User: The target is glutamine--fructose-6-phosphate aminotransferase (GlmS) from Sulfurisphaera tokodaii.

Target sequence: VIEEIKNAERVIVIGAGTSYHAGLYFSIELNRLGINSLPVIASEYYNVRSKKGDLVFAISQSGETIDVLQGIRMMRNSGAKIISLTNVIESAIARESDYKIYMRAGPEIGVAATKTFTTQLASILFILSVLKKENLKKMEK

Starting antibody Fv, with heavy (HC) and light (LC) chains each numbered sequentially: VH: QLQLQESGPGLVKPSETLTLTCTVSGGSISSYTYYWVWIRQPPGKGLEWIGHIWYGGRTNYNPSLKSRVTVSVDTSKNQFSLKLNSVAATDTALYYCARTDYNDSGVAFDIWGQGTLVTVSS VL: QSALTQPASVSGSPGQSITISCTGTSSDVGSYNIVSWYQQHPGKAPELMIYKVSNRPSGVSDRFSGSKSGNTASLTISGLQAEDEADYYCSSYAGSYTWVFGGGTKLTVL

Predicted structure:
Amino acid sequence: VIEEIKNAERVIVIGAGTSYHAGLYFSIELNRLGINSLPVIASEYYNVRSKKGDLVFAISQSGETIDVLQGIRMMRNSGAKIISLTNVIESAIARESDYKIYMRAGPEIGVAATKTFTTQLASILFILSVLKKENLKKMEK
Amino acid sequence: QLQLQESGPGLVKPSETLTLTCTVSGGSISSYTYYWVWIRQPPGKGLEWIGHIWYGGRTNYNPSLKSRVTVSVDTSKNQFSLKLNSVAATDTALYYCARTDYNDSGVAFDIWGQGTLVTVSS
Amino acid sequence: QSALTQPASVSGSPGQSITISCTGTSSDVGSYNIVSWYQQHPGKAPELMIYKVSNRPSGVSDRFSGSKSGNTASLTISGLQAEDEADYYCSSYAGSYTWVFGGGTKLTVL
């Protein structure tokens, strides 16, 4: 997954509601790392022209967010590869993705209840930390 | 709290166009995750999804009604509308407007108007 | 005919549990975890009871629960009460931004 992000011509980050806001943060930080990224409100997916070389990072805790599902269907049909960030194995979005990241609740104490936004942010921060480490190794040379 | 209220004529003649308006109060129709929905219920029968609109204008319709249905939105008035062309007696129903939330928390028709009865009769 | 099949009626006594089925196809109930249930009292608009198969909105009693297996979703009402007497409808996403409803089930509390 990290290699796919690094090698993408553009990372399109799509989500609805609070997932969009998590995706917006991710996209901003990707751009800071020199990775071209476009945040997309899921309901506006039809305004985005995707192409081969694009990587779509789809954020949906349930894996059933309809605007996200329809957006990744359109973008995959245009040649983009799909990474999903979801918490449901075999959800519709997960089944239709090329790569799957599951939001496993490592920091959740007692497994009482997980707020979707905080779990999404934790996963995003982890991905960013790995990307930052790779940048630092590059600079050491 | 967000509320929906249907308005329009209660009686429409066959072959004419039915026009209904739903007014959104207590919240904005301009939401990137909500879709605004029309559903109907013939007397003594079940619910039938008609179609919906996103505030930016994108629509989807029940295939059985698609040739006769237009849903539109007027964000300046916080309203959305249904037009059903060439009505017949079988279009007599209680018409509801509703909201659906297409974000990750789940999708369902979570807020409904009270409904308005439309009778198609000559 | 409705696209989702529900029994026309079910009945139970106060305090019992009952289950209402909603059978669709592999293209709706079977493909998506987007099934909801609505309660409708006479003369009233439908009210959302369950969404996303098994979630309860705020204010809905935990006596109401939902589940799904294959192409069939189920609504279970435990501890039946007189006010549960109503019509119940299921709904499912059917792809391409389309929705289908069940034909409705009349619940009678004996």

Reply: Every structure and effect described here comes from computational prediction, not from measurement.

User: Does HC N103G disrupt the binder's association with the target?

Reply: No, association is predicted to improve, and this mutant becomes the current lead. In CDR-H3, HC N103 rests against target A16, whereas glycine only grazes target A16 and T65. Neighbouring HC Y102 trades packing against target D67 for backbone hydrogen bonds to target I66 and D67, and LC Y32 gains packing against target R73. Glycine's flexibility may let the loop settle against the target's backbone.

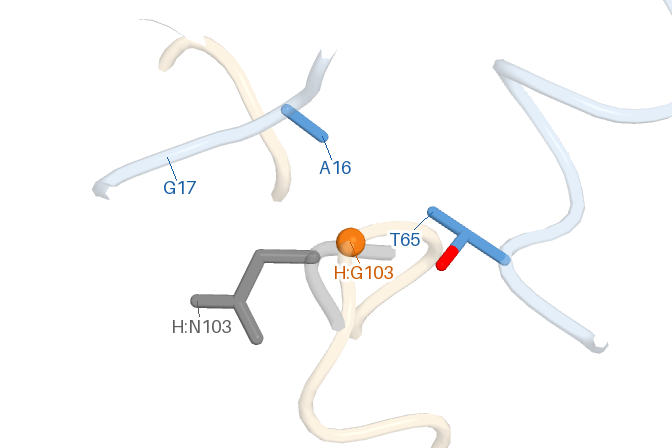
HC N103G near target A16, G17 and T65, with the old side chain gray, the new residue orange and the target blue. In every panel, a dashed line is a polar contact in that particular model; the text goes by what most predictions agree on, which may be fewer bonds.

User: Is there any binding benefit from LC I34Y?

Reply: None, it is a large predicted liability. In CDR-L1, LC I34 sits against target E64 and I66. With tyrosine, the binder cannot be placed reliably, perhaps because the ring is too bulky for that space.

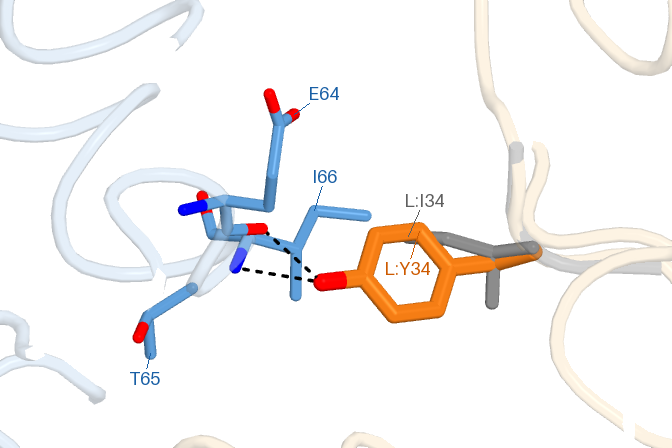
LC I34Y near target E64, T65 and I66, with the old binder overlaid on the new pose.

User: Where does HC D104Q with LC I34V land relative to the current lead?

Reply: Far below it in the predictions. HC D104 hydrogen-bonds to target T65, and glutamine is longer and uncharged. Valine trims the LC side chain lying against target E64 and I66. No dependable pose emerges, and either mutation could be responsible.

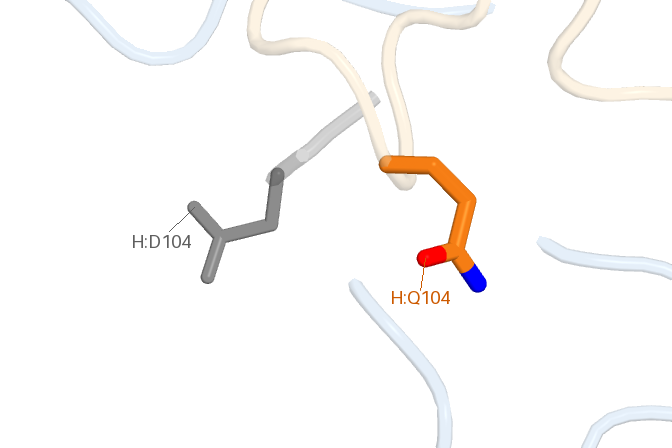
HC D104Q, with the old binder overlaid on the new pose and no target residue near enough to draw.

User: Will LC Y97H let the binder engage the target more strongly?

Reply: No, predicted engagement is much weaker. In CDR-L3, LC Y97 nestles against target Y45, I66 and Q70 and hydrogen-bonds to target D67. The mutant's placement is uncertain, but the smaller histidine probably cannot supply both the packing and the reach for that bond.

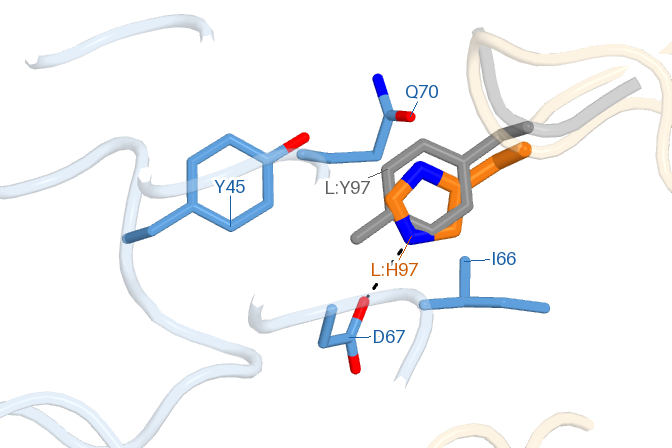
LC Y97H near target Y45, I66, D67 and Q70.

User: Will the target be bound less tightly after HC Y32S with HC D104N?

Reply: Yes, far less tightly, as modelled. In CDR-H1, HC Y32 leans on target I41 while its backbone hydrogen-bonds to target S43. Serine removes the ring, and asparagine removes the charge facing target T65. Either loss might matter, but they come together and the resulting pose is unreliable.

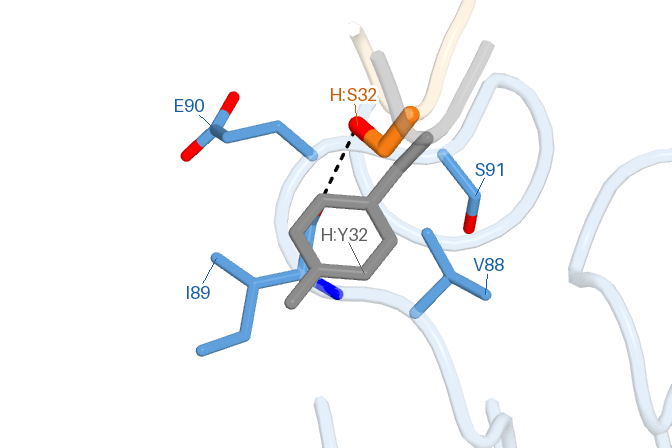
HC Y32S near target V88, I89, E90 and S91, with the old binder overlaid on the new pose.

User: Does LC Y97W disrupt association?

Reply: Yes, predicted association is severely disrupted, leaving no trustworthy pose. Tryptophan is aromatic but bulkier, and lacks a hydroxyl to offer target D67. Together with the histidine result, this suggests that the site prefers tyrosine's particular shape and hydrogen bonding.

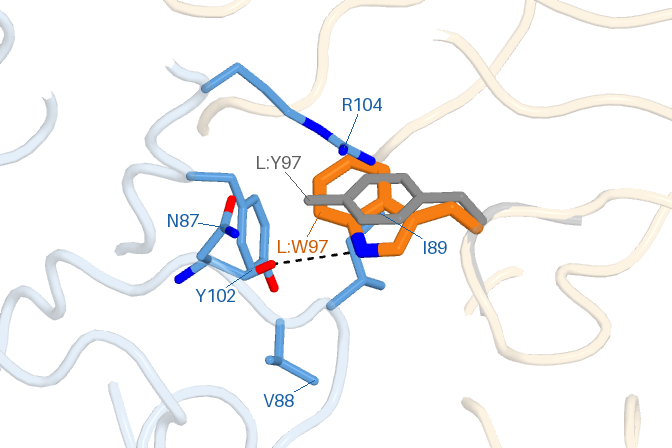
LC Y97W near target N87, V88, I89, Y102 and R104, with the old binder overlaid on the new pose.

User: Any binding benefit from HC G56M with LC I34L?

Reply: Yes, a slight predicted benefit, and both mutations join the current lead. HC G56 in CDR-H2 has no consistent contact, while methionine just brushes target Y46. LC L34 keeps the packing against target E64 and I66, and HC R58 gains a salt bridge to target D67. Neither mutation can be credited alone.

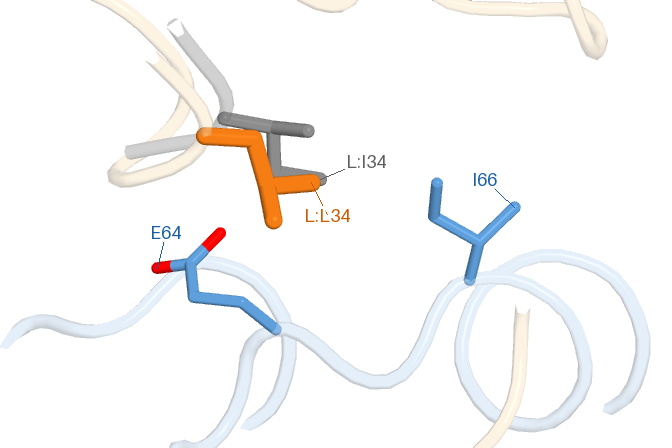
LC I34L near target E64 and I66.

User: Where does HC Y35F with LC L34I land?

Reply: It is predicted to fall far below the current lead, with no reliable pose. In CDR-H1, HC Y35 both touches and hydrogen-bonds to target D67, and phenylalanine lacks the hydroxyl for that bond. Earlier leads accommodate LC I34 against target E64 and I66, so the missing hydroxyl is the likelier cause, though it is not tested alone.

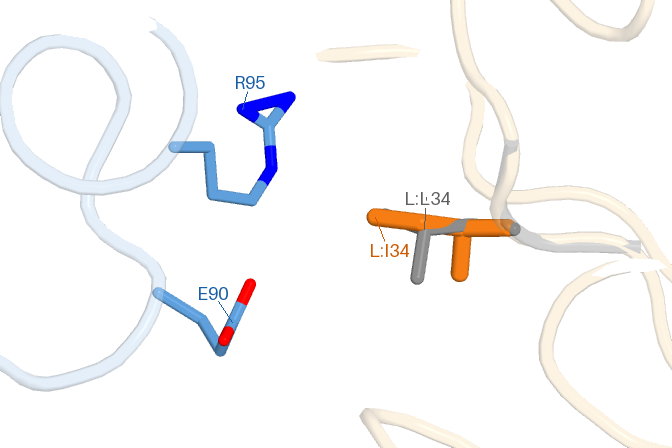
LC L34I near target E90 and R95, with the old binder overlaid on the new pose.

User: Will HC W54H strengthen engagement?

Reply: No, computed engagement is about as strong, so the current lead stays. In CDR-H2, HC W54 lies across target S43, E44 and Y46, whereas histidine only skims S43. The salt bridge from HC R58 to target D67 also disappears. The contacts do not explain why these losses cost so little.

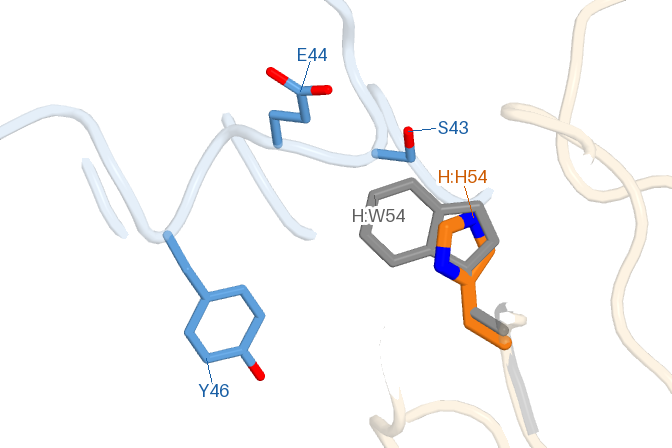
HC W54H near target S43, E44 and Y46.

User: Will the target be held less tightly after LC Y93N?

Reply: Yes, a much looser hold is predicted. In CDR-L3, LC Y93 presses against target I66 and hydrogen-bonds to target Q70. The new contacts are uncertain, but asparagine is probably too short and polar to cover that hydrophobic side chain and reach the same partner.

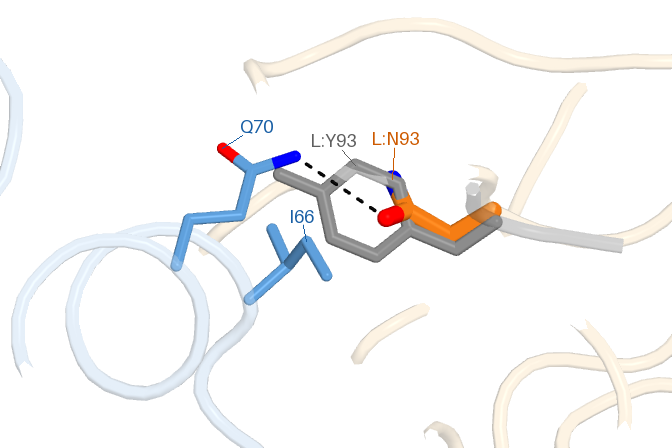
LC Y93N near target I66 and Q70, with the old binder overlaid on the new pose.

User: Does HC W54Y disrupt association?

Reply: No, it promotes predicted association and joins the current lead. Tyrosine keeps tryptophan's packing against target S43 and E44 and adds hydrogen bonds to both. It gives up target Y46, and the salt bridge from HC R58 to target D67 is lost. A ring bearing a hydroxyl seems to suit this polar loop, making bonds that neither tryptophan nor histidine makes here.

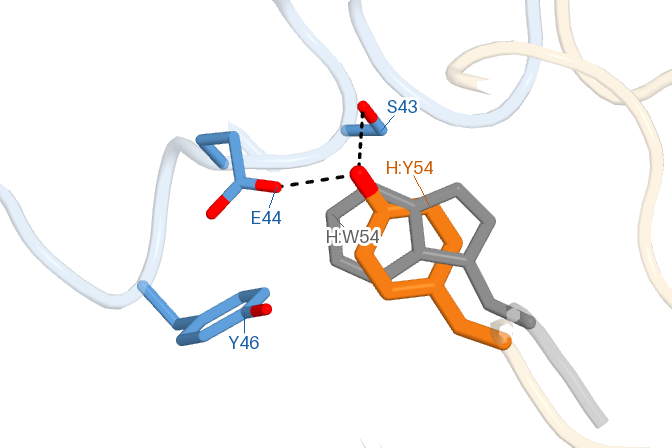
HC W54Y near target S43, E44 and Y46.

User: Does LC Y32K bring any binding benefit?

Reply: None, it is a major computed liability. In CDR-L1, LC Y32 fits against target L69, R73 and A92, all in helices, and hydrogen-bonds to R73. The mutant has no settled pose. Lysine plausibly loses the ring's packing while putting a positive charge beside the target's arginine.

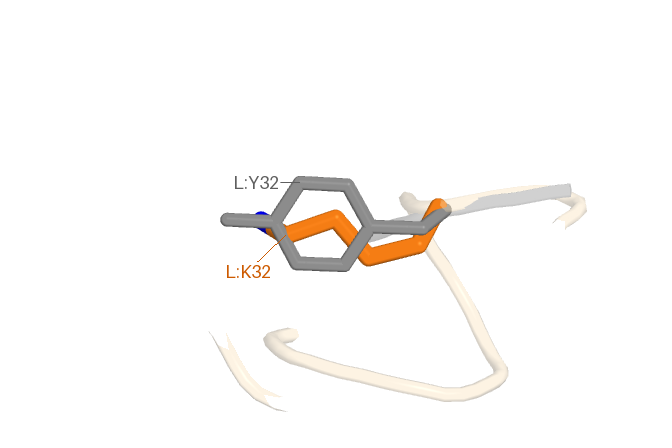
LC Y32K, with the old binder overlaid on the new pose and no target residue near enough to draw.

User: Where does LC N33R land relative to the current lead?

Reply: On par in the predictions, and it is not kept. Both residues lie against target E64 and hydrogen-bond to it through their backbone, which may explain the tolerance. Arginine forms no salt bridge there, and LC Y32 loses its packing against target R73.

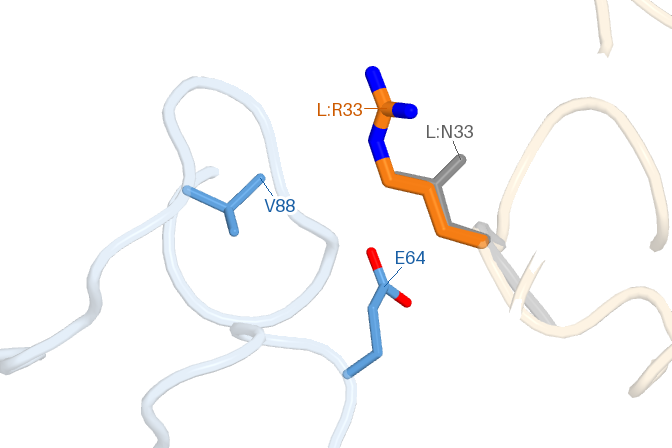
LC N33R near target E64 and V88.

User: Will HC Y102M let the binder engage more strongly?

Reply: No, it is expected to engage about as strongly, so the current lead stands. Methionine preserves both the packing against target I66 and the backbone hydrogen bond to target D67, although LC Y32 again loses packing against target R73. A flexible hydrophobic side chain apparently serves as well as the ring.

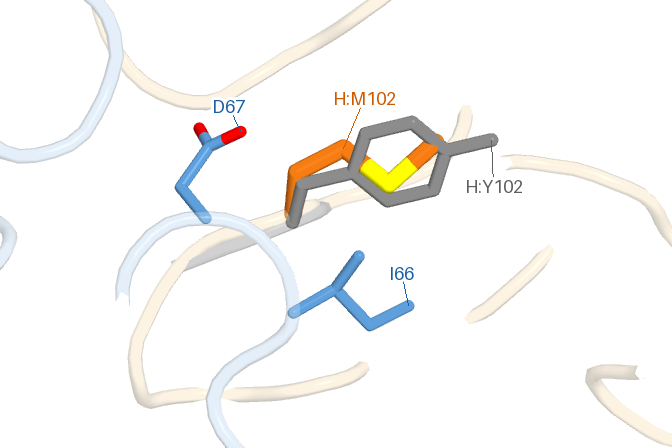
HC Y102M near target I66 and D67.

User: Which design ranks highest overall?

Reply: The one carrying HC W54Y, HC G56M, HC N103G and LC I34L. Its predicted binding is far better than the starting design's, with moderate confidence in the modelled interface.

Its sequence: VH: QLQLQESGPGLVKPSETLTLTCTVSGGSISSYTYYWVWIRQPPGKGLEWIGHIYYMGRTNYNPSLKSRVTVSVDTSKNQFSLKLNSVAATDTALYYCARTDYGDSGVAFDIWGQGTLVTVSS VL: QSALTQPASVSGSPGQSITISCTGTSSDVGSYNLVSWYQQHPGKAPELMIYKVSNRPSGVSDRFSGSKSGNTASLTISGLQAEDEADYYCSSYAGSYTWVFGGGTKLTVL

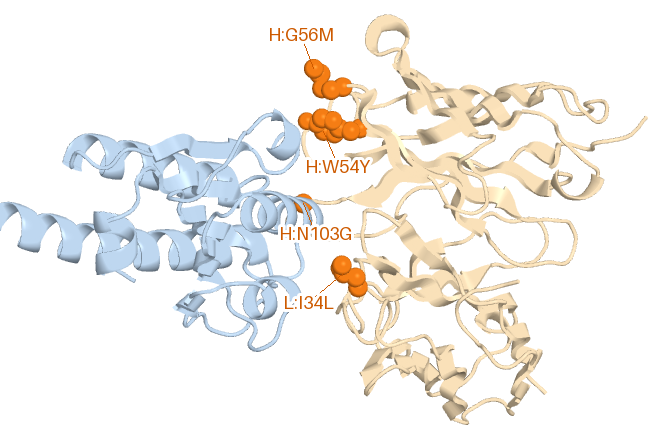
The whole final complex, with the target pale blue, the binder pale orange and side chains that differ from the start as orange spheres.

User: What does this target want from a binder?

Reply: The predictions favor hydrophobic cover over target I66, with hydrogen bonds to its polar neighbours. LC L34, LC Y93, LC Y97, LC W99 and HC Y102 supply the cover. Tyrosines are preferred where packing and hydrogen bonding coincide: HC Y35 and LC Y97 at target D67, LC Y93 at target Q70, LC Y32 at target R73, and HC Y54 at target S43 and E44.

They also favor glycine at HC 103 and leucine or isoleucine at LC 34. LC 33 and HC 102, which hydrogen-bond through the backbone, tolerate arginine and methionine respectively. Keeping HC Y32, HC Y35 and HC D104 is prudent, although that evidence comes only from double mutants. The changes to avoid are a bulky ring at LC 34, lysine at LC 32, a short polar residue at LC 93, and histidine or tryptophan in place of LC Y97.